The binder covers a patch of loops on copper resistance protein C from an unclassified member of the Methylothermaceae. On this surface, exposed phenylalanine, leucine and proline side chains lie alongside small alanines and several charged residues.

The target sequence, which may be one domain of the protein: MRKSLLTGVLILFSQAVWSHAILVEAEPGDNQHLAKPPKQIKLRFDAAIGKRYLALAVIDKDRHRVDAGDASRDFLDPSIVTATLASPLRPGEYLVRYRVQSADGHIVTGRYRFIVGEQP

The starting binder, a 122-residue nanobody: QVQLVESGGGLVQAGGSLRLSCAASGRTSGILVMGWFRQAPGKERDIVAAIDIGDGETYYADSVKGRFTISRDNAKNTVYLQMNSLKPEDTAVYYCNAKVGTRSRGRVTDSWGQGTQVTVSS

All structures and binding outcomes here are computed predictions, with nothing measured in the lab. Residues are numbered sequentially along each chain, without an antibody numbering scheme. Every substitution is in the binder, and each variant is compared with the current lead, initially the starting design.

## Position 109

The first variant changes threonine 109 to isoleucine, at a CDR3 position with no steady target contact. The prediction is no gain, no loss. Ile109 also stays clear of the target, so its added hydrophobic surface has no evident partner. The starting design remains the lead.

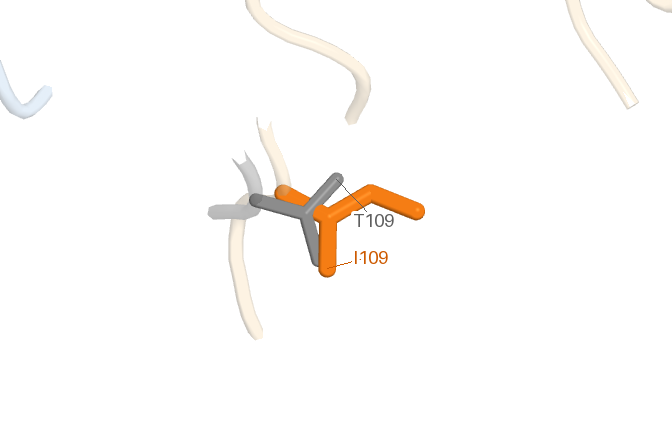
Threonine 109 to isoleucine, with the old side chain gray and the new one orange; target residues, blue in these close-ups, are too distant to be drawn here. In every panel, a dashed line is a polar contact in that particular model; only those that persist from model to model count as bonds in the text.

## Position 104

Serine 104 to arginine alters another CDR3 residue with no lasting hold on the target. The predicted effect on binding is neutral. The longer side chain only grazes the target's Trp18, apparently too lightly to matter, and Ser104 stays.

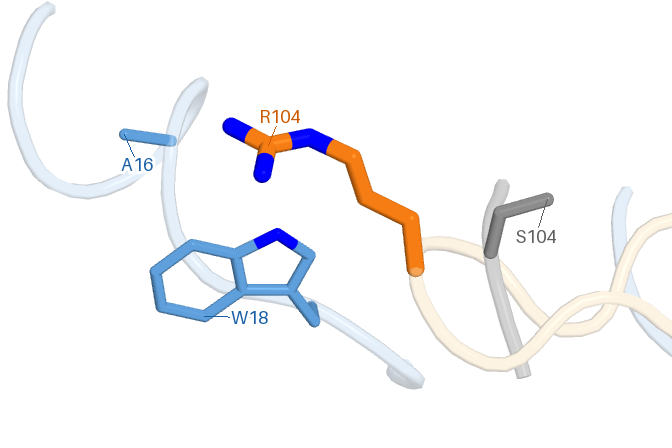
Serine 104 to arginine, with the target's Ala16 and Trp18.

## Position 32

In CDR1, leucine 32 to isoleucine reshapes a side chain that rests on the target's Pro78. In the prediction, this looks like an improvement. Ile32 lies against the same proline, so the contacts alone do not explain the gain, though branching nearer the backbone may suit the ring better. This variant becomes the current lead.

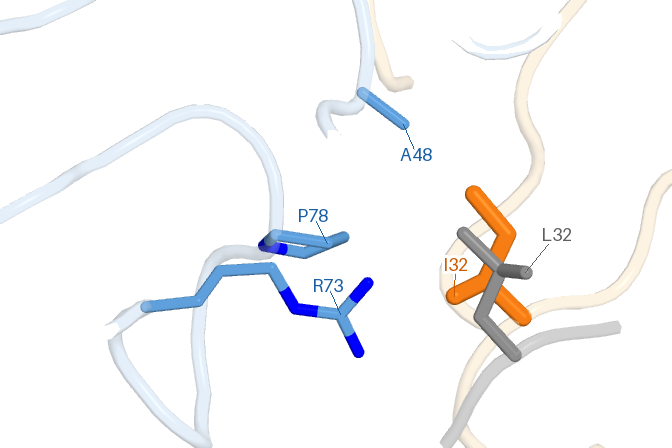
Leucine 32 to isoleucine, with the target's Ala48, Arg73 and Pro78.

## Position 32 again

The next change is isoleucine 32 to tyrosine, at that same contact with the target's Pro78. The predicted outcome is a steep decline in binding. The variant cannot be placed on the target with confidence, so its contacts are unknown. Aromatic rings often stack well on proline, but this space may be too tight for one. Ile32 stays.

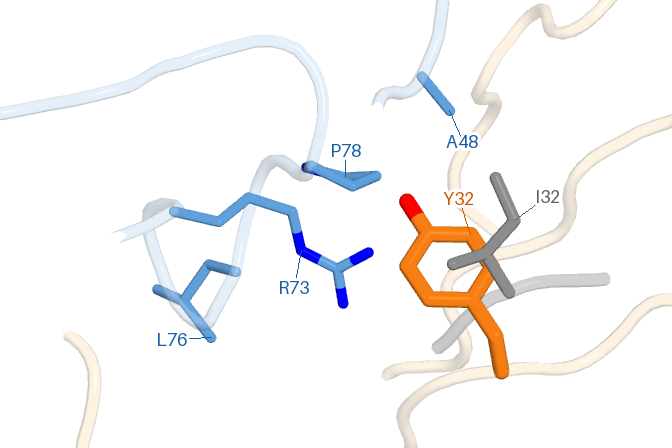
Isoleucine 32 to tyrosine, with the target's Ala48, Arg73, Leu76 and Pro78.

## Position 50

Consider alanine 50 to leucine in CDR2, where the current lead's alanine only brushes the target's Leu76. It is predicted to help binding. Leu50 packs against both Phe75 and Leu76 of the target. Elsewhere, the binder's Val33 now meets Phe75, its framework Phe37 meets Leu76, and its Gly106 forms a backbone-to-backbone hydrogen bond with Ala48. Filling a hydrophobic gap seems to settle the wider interface, and Leu50 is carried forward.

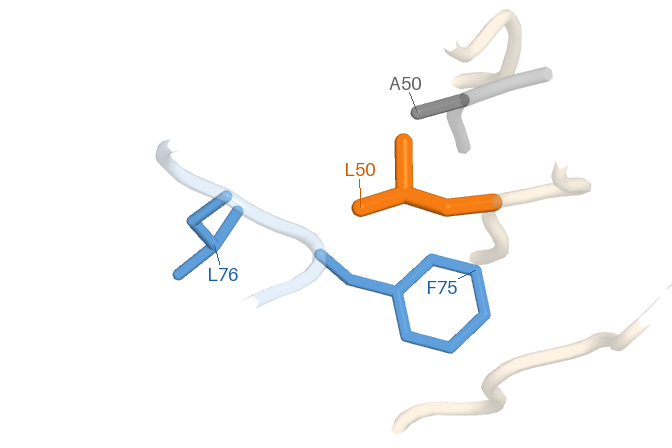
Alanine 50 to leucine, with the target's Phe75 and Leu76.

## Position 29

Serine 29, a CDR1 residue that does not consistently reach the target, becomes phenylalanine. Modelled binding stays about where it was. Even the large ring finds no steady partner, suggesting that this position lies outside the interface. The lead is unchanged.

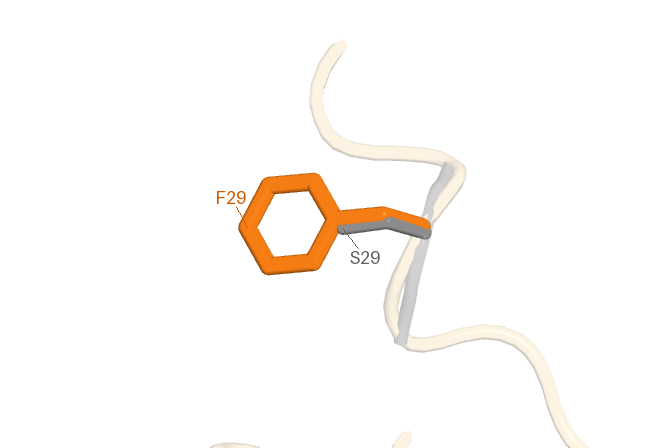
Serine 29 to phenylalanine, with the old binder laid onto the new pose and no target residue near enough to draw.

## Position 57

Glutamate 57 to lysine reverses the charge of a CDR2 residue that forms a salt bridge with the target's Lys51 and leans on its Phe75. This variant is one to drop, with far worse predicted binding. No reliable pose emerges. The likely cause is that an attraction to Lys51 gives way to repulsion between positive charges.

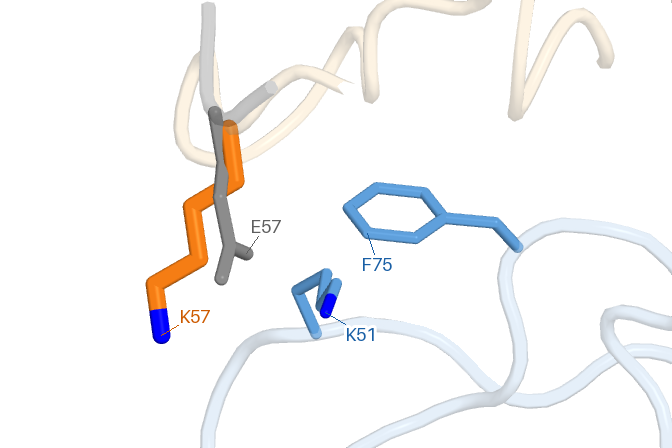
Glutamate 57 to lysine, with the target's Lys51 and Phe75.

## Positions 33, 58 and 101

This variant combines valine 33 to isoleucine in CDR1, threonine 58 to alanine in CDR2 and glycine 101 to valine in CDR3. Beforehand, Val33 packs against the target's Phe75, Thr58 just skims that ring, and Gly101 has no steady contact. The combined effect is predicted to favor binding.

Ile33 keeps the packing on Phe75, Ala58 remains at its edge, and Val101 gains a contact with the target's Ala48. Extra hydrophobic packing is a plausible reason, but no variant separates the substitutions, so none can take the credit alone. All three enter the current lead.

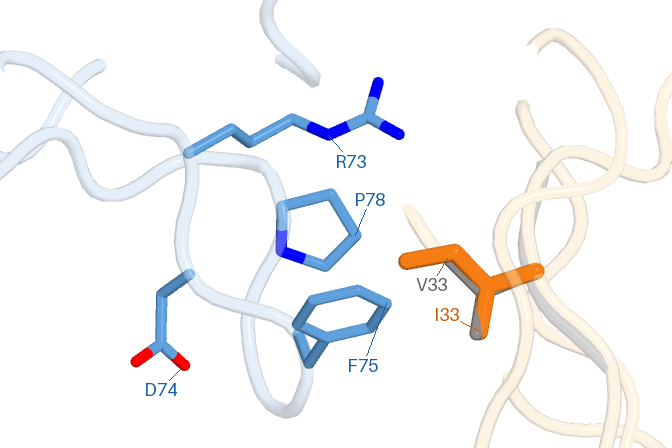
Valine 33 to isoleucine, with the old binder laid onto the new pose and the target's Arg73, Asp74, Phe75 and Pro78 drawn.

## Position 52

Aspartate 52 to tyrosine replaces a CDR2 residue that lies against the target's Lys51 and forms salt bridges with both Lys51 and Arg73. Computationally, it looks like a long step backward, and the bound arrangement becomes uncertain. A bulky, neutral ring probably cannot stand in for a compact carboxylate that pairs with these positive side chains. Asp52 stays.

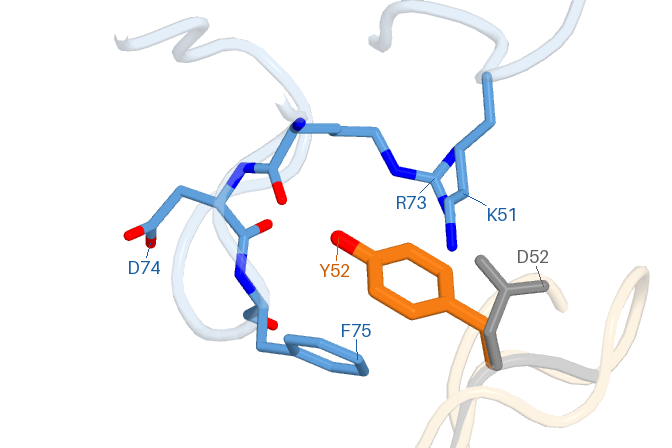
Aspartate 52 to tyrosine, with the variant laid onto the earlier design's pose beside the target's Lys51, Arg73, Asp74 and Phe75.

## Position 55

Nearby in CDR2, aspartate 55 to asparagine alters another salt-bridge partner of the target's Lys51. The result is a large decline in predicted binding. Asn55 makes only glancing contact with the lysine. Because the amide is nearly the same size and shape as the acid, the loss points to the negative charge itself. The lead keeps Asp55.

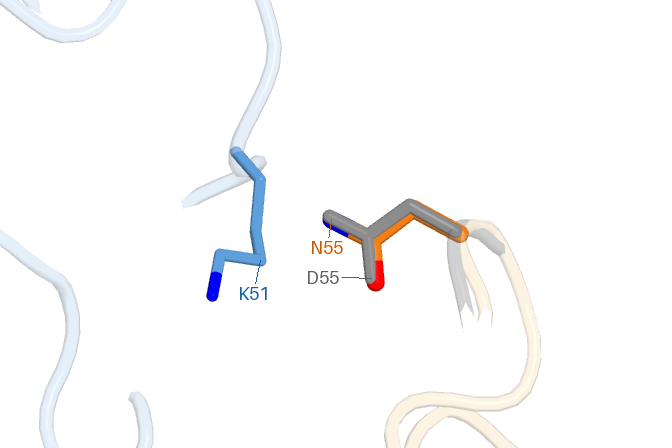
Aspartate 55 to asparagine, with the target's Lys51.

## Position 106

Take glycine 106 to threonine in CDR3, where the glycine's backbone hydrogen-bonds to the backbone of the target's Ala48. It hurts predicted binding. The bond is lost, and Thr106 only brushes the target's Asp46, Ala47 and Ala48. A branched side chain may hold the backbones apart or disfavor a loop shape that glycine allows. Gly106 is retained.

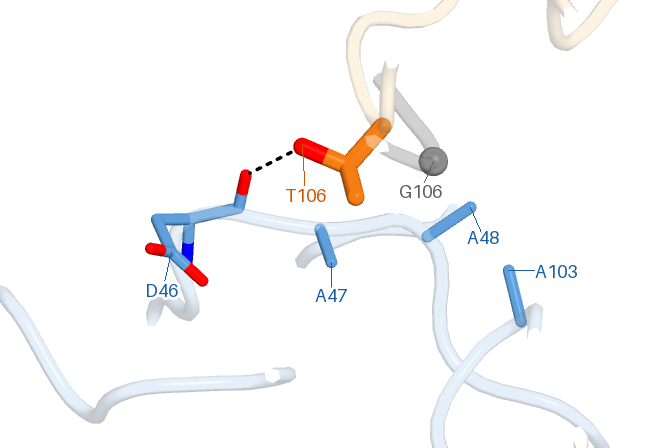
Glycine 106 to threonine, with the target's Asp46, Ala47, Ala48 and Ala103.

## Position 50 again

Leucine 50 to valine shortens a side chain that sits against the target's Phe75 in the current lead. Modelled binding gets worse. Val50 scarcely reaches the ring, the binder's Ile33 loses its packing on Phe75, and its Lys99 no longer packs against the target's Leu76 and Pro78. With alanine and valine both behind leucine, this position appears to need enough reach to support the surrounding contacts. Leu50 stays.

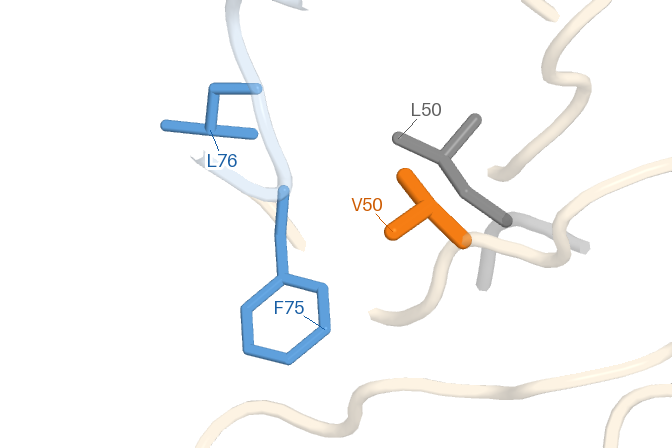
Leucine 50 to valine, with the target's Phe75 and Leu76.

## Back to position 32

Isoleucine 32 to threonine puts a smaller, polar residue where the lead contacts the target's Pro78. The variant is predicted to bind far worse and is dropped. Thr32 forms a hydrogen bond with the target's Arg73 but gives up the proline packing, evidently a poor trade. Taken with the leucine and tyrosine results, this suggests a preference for a medium-sized aliphatic side chain.

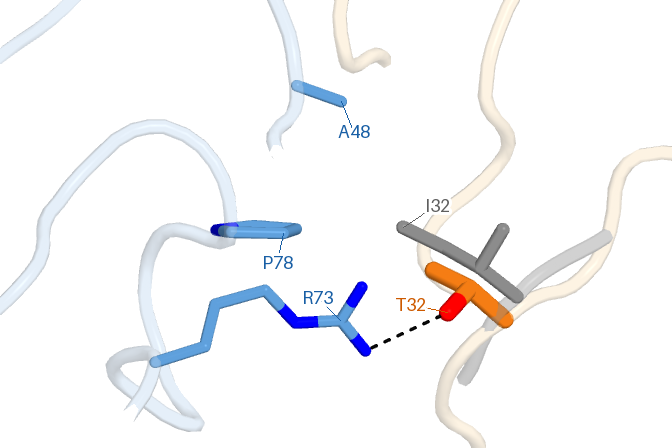
Isoleucine 32 to threonine, with the target's Ala48, Arg73 and Pro78.

## Position 107

Arginine 107 to leucine removes a CDR3 charge that is only in light contact with the target's Asp46. The computed effect on binding is neutral. Leu107 touches Asp46 just as lightly, which suggests that the arginine gains little from the nearby acid. Opposite charges can be neighbors without forming a useful salt bridge. The lead is unchanged.

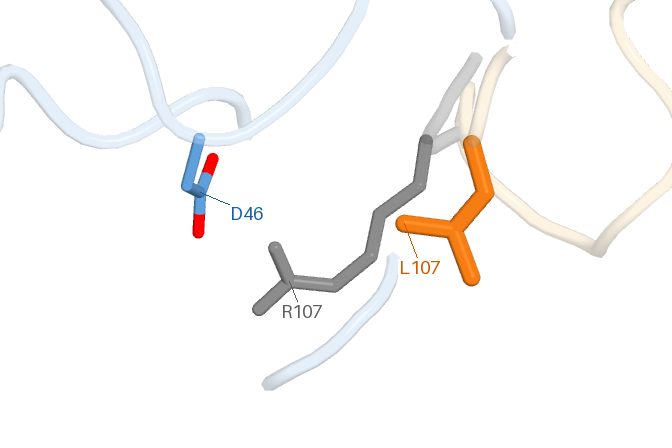
Arginine 107 to leucine, with the target's Asp46.

## Positions 52, 59 and 105

Here aspartate 52 to leucine and tyrosine 59 to methionine in CDR2 accompany arginine 105 to lysine in CDR3. In the lead, Asp52 pairs with the target's Lys51 and Arg73, Tyr59 rests on its Phe75, and Arg105 makes a backbone hydrogen bond to its Ser19. The combination looks like a major setback for predicted binding, and it yields no dependable pose. Losing the Asp52 charge is a reasonable suspect, given the tyrosine variant at that position, but the other substitutions may contribute. None is kept.

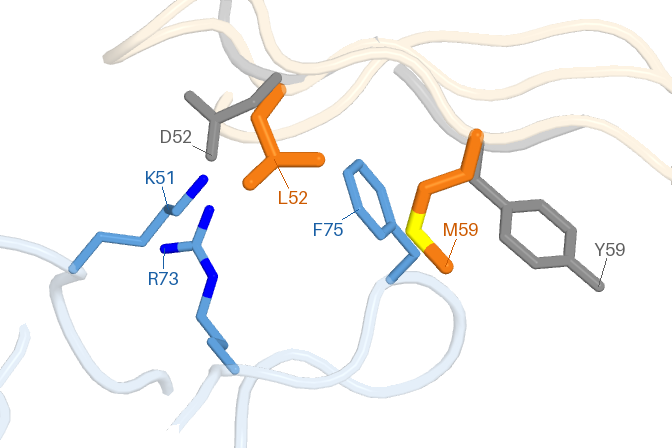
Aspartate 52 to leucine and tyrosine 59 to methionine, with the variant laid onto the earlier design's pose beside the target's Lys51, Arg73 and Phe75.

## Position 104 again

Serine 104 to aspartate adds a negative charge to a CDR3 residue that now grazes the target's Ser19. The predicted outcome is essentially no change, and Asp104 has no steady target contact. Since arginine also made little difference, this position seems indifferent to charge. Ser104 stays.

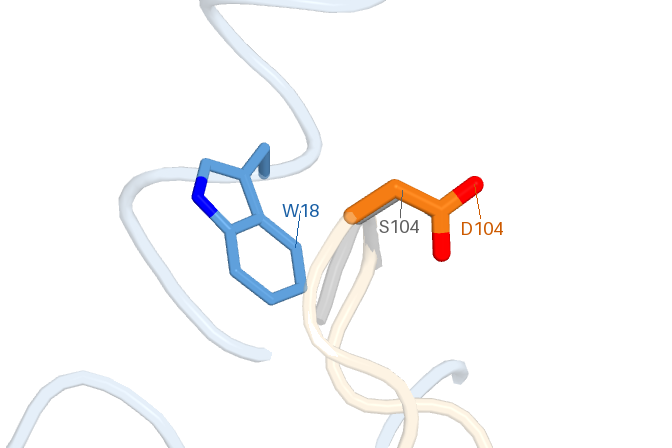
Serine 104 to aspartate, with the old binder laid onto the new pose and the target's Trp18 drawn.

## Positions 52, 103 and 106

Now consider aspartate 52 to valine in CDR2, together with arginine 103 to lysine and glycine 106 to alanine in CDR3. Asp52 holds the salt bridges to the target's Lys51 and Arg73, Arg103 has no steady contact, and Gly106 bonds to the backbone of the target's Ala48. The set hurts predicted binding severely, leaving no trustworthy placement on the target. Positions 52 and 106 have each proved sensitive alone, so either or both could be responsible. The lead stands.

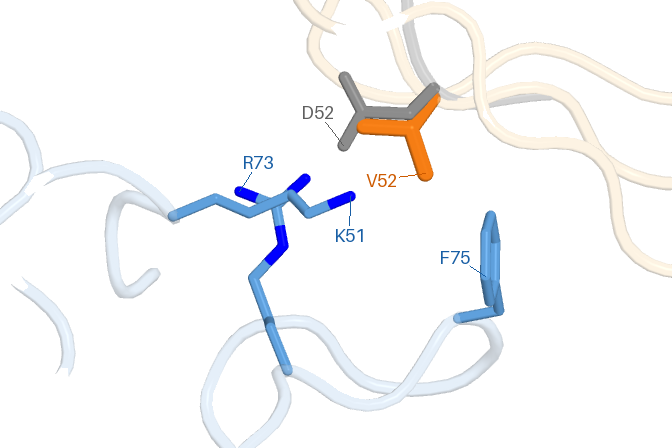
Aspartate 52 to valine, with the variant laid onto the earlier design's pose beside the target's Lys51, Arg73 and Phe75.

## The resulting design and the target's preferences

The best design overall carries leucine 32 to isoleucine, valine 33 to isoleucine, alanine 50 to leucine, threonine 58 to alanine and glycine 101 to valine. It is predicted to bind far better than the starting design, although confidence in its modelled interface is only moderate.

Its sequence: QVQLVESGGGLVQAGGSLRLSCAASGRTSGIIIMGWFRQAPGKERDIVALIDIGDGEAYYADSVKGRFTISRDNAKNTVYLQMNSLKPEDTAVYYCNAKVVTRSRGRVTDSWGQGTQVTVSS

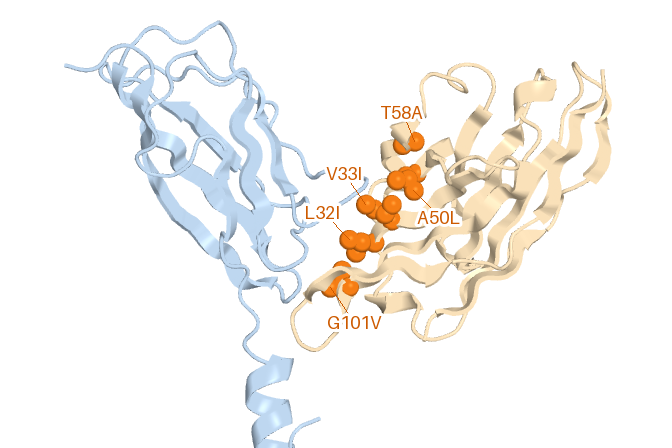
The whole final complex, with the target pale blue, the binder pale orange and the side chains that differ from the start as orange spheres.

The predictions favor close hydrophobic packing around the target's Phe75, Leu76 and Pro78. The binder's Ile33, Leu50 and Tyr59 surround Phe75, while its framework Phe37 and Ile47 cover Leu76. Its Ile32 and Val108 meet Pro78, and Lys99 lies across Leu76 and Pro78 while hydrogen-bonding to the Leu76 backbone. Among the residues tried, isoleucine does best at position 32 and leucine at position 50.

Facing the target's Lys51 and Arg73, the predictions favor an acidic CDR2, with Asp52 pairing with both and Asp55 and Glu57 pairing with Lys51. At the target's Ala48, they favor glycine at binder position 106 for the backbone hydrogen bond, with Val101 and Val108 packing alongside.

Binder positions 29, 104, 107 and 109 tolerate the substitutions tried but offer no predicted gain. The changes to avoid, on these predictions, are neutralizing or reversing the CDR2 acids, placing a bulky aromatic or small polar residue at position 32, shortening Leu50, and putting a branched side chain at position 106.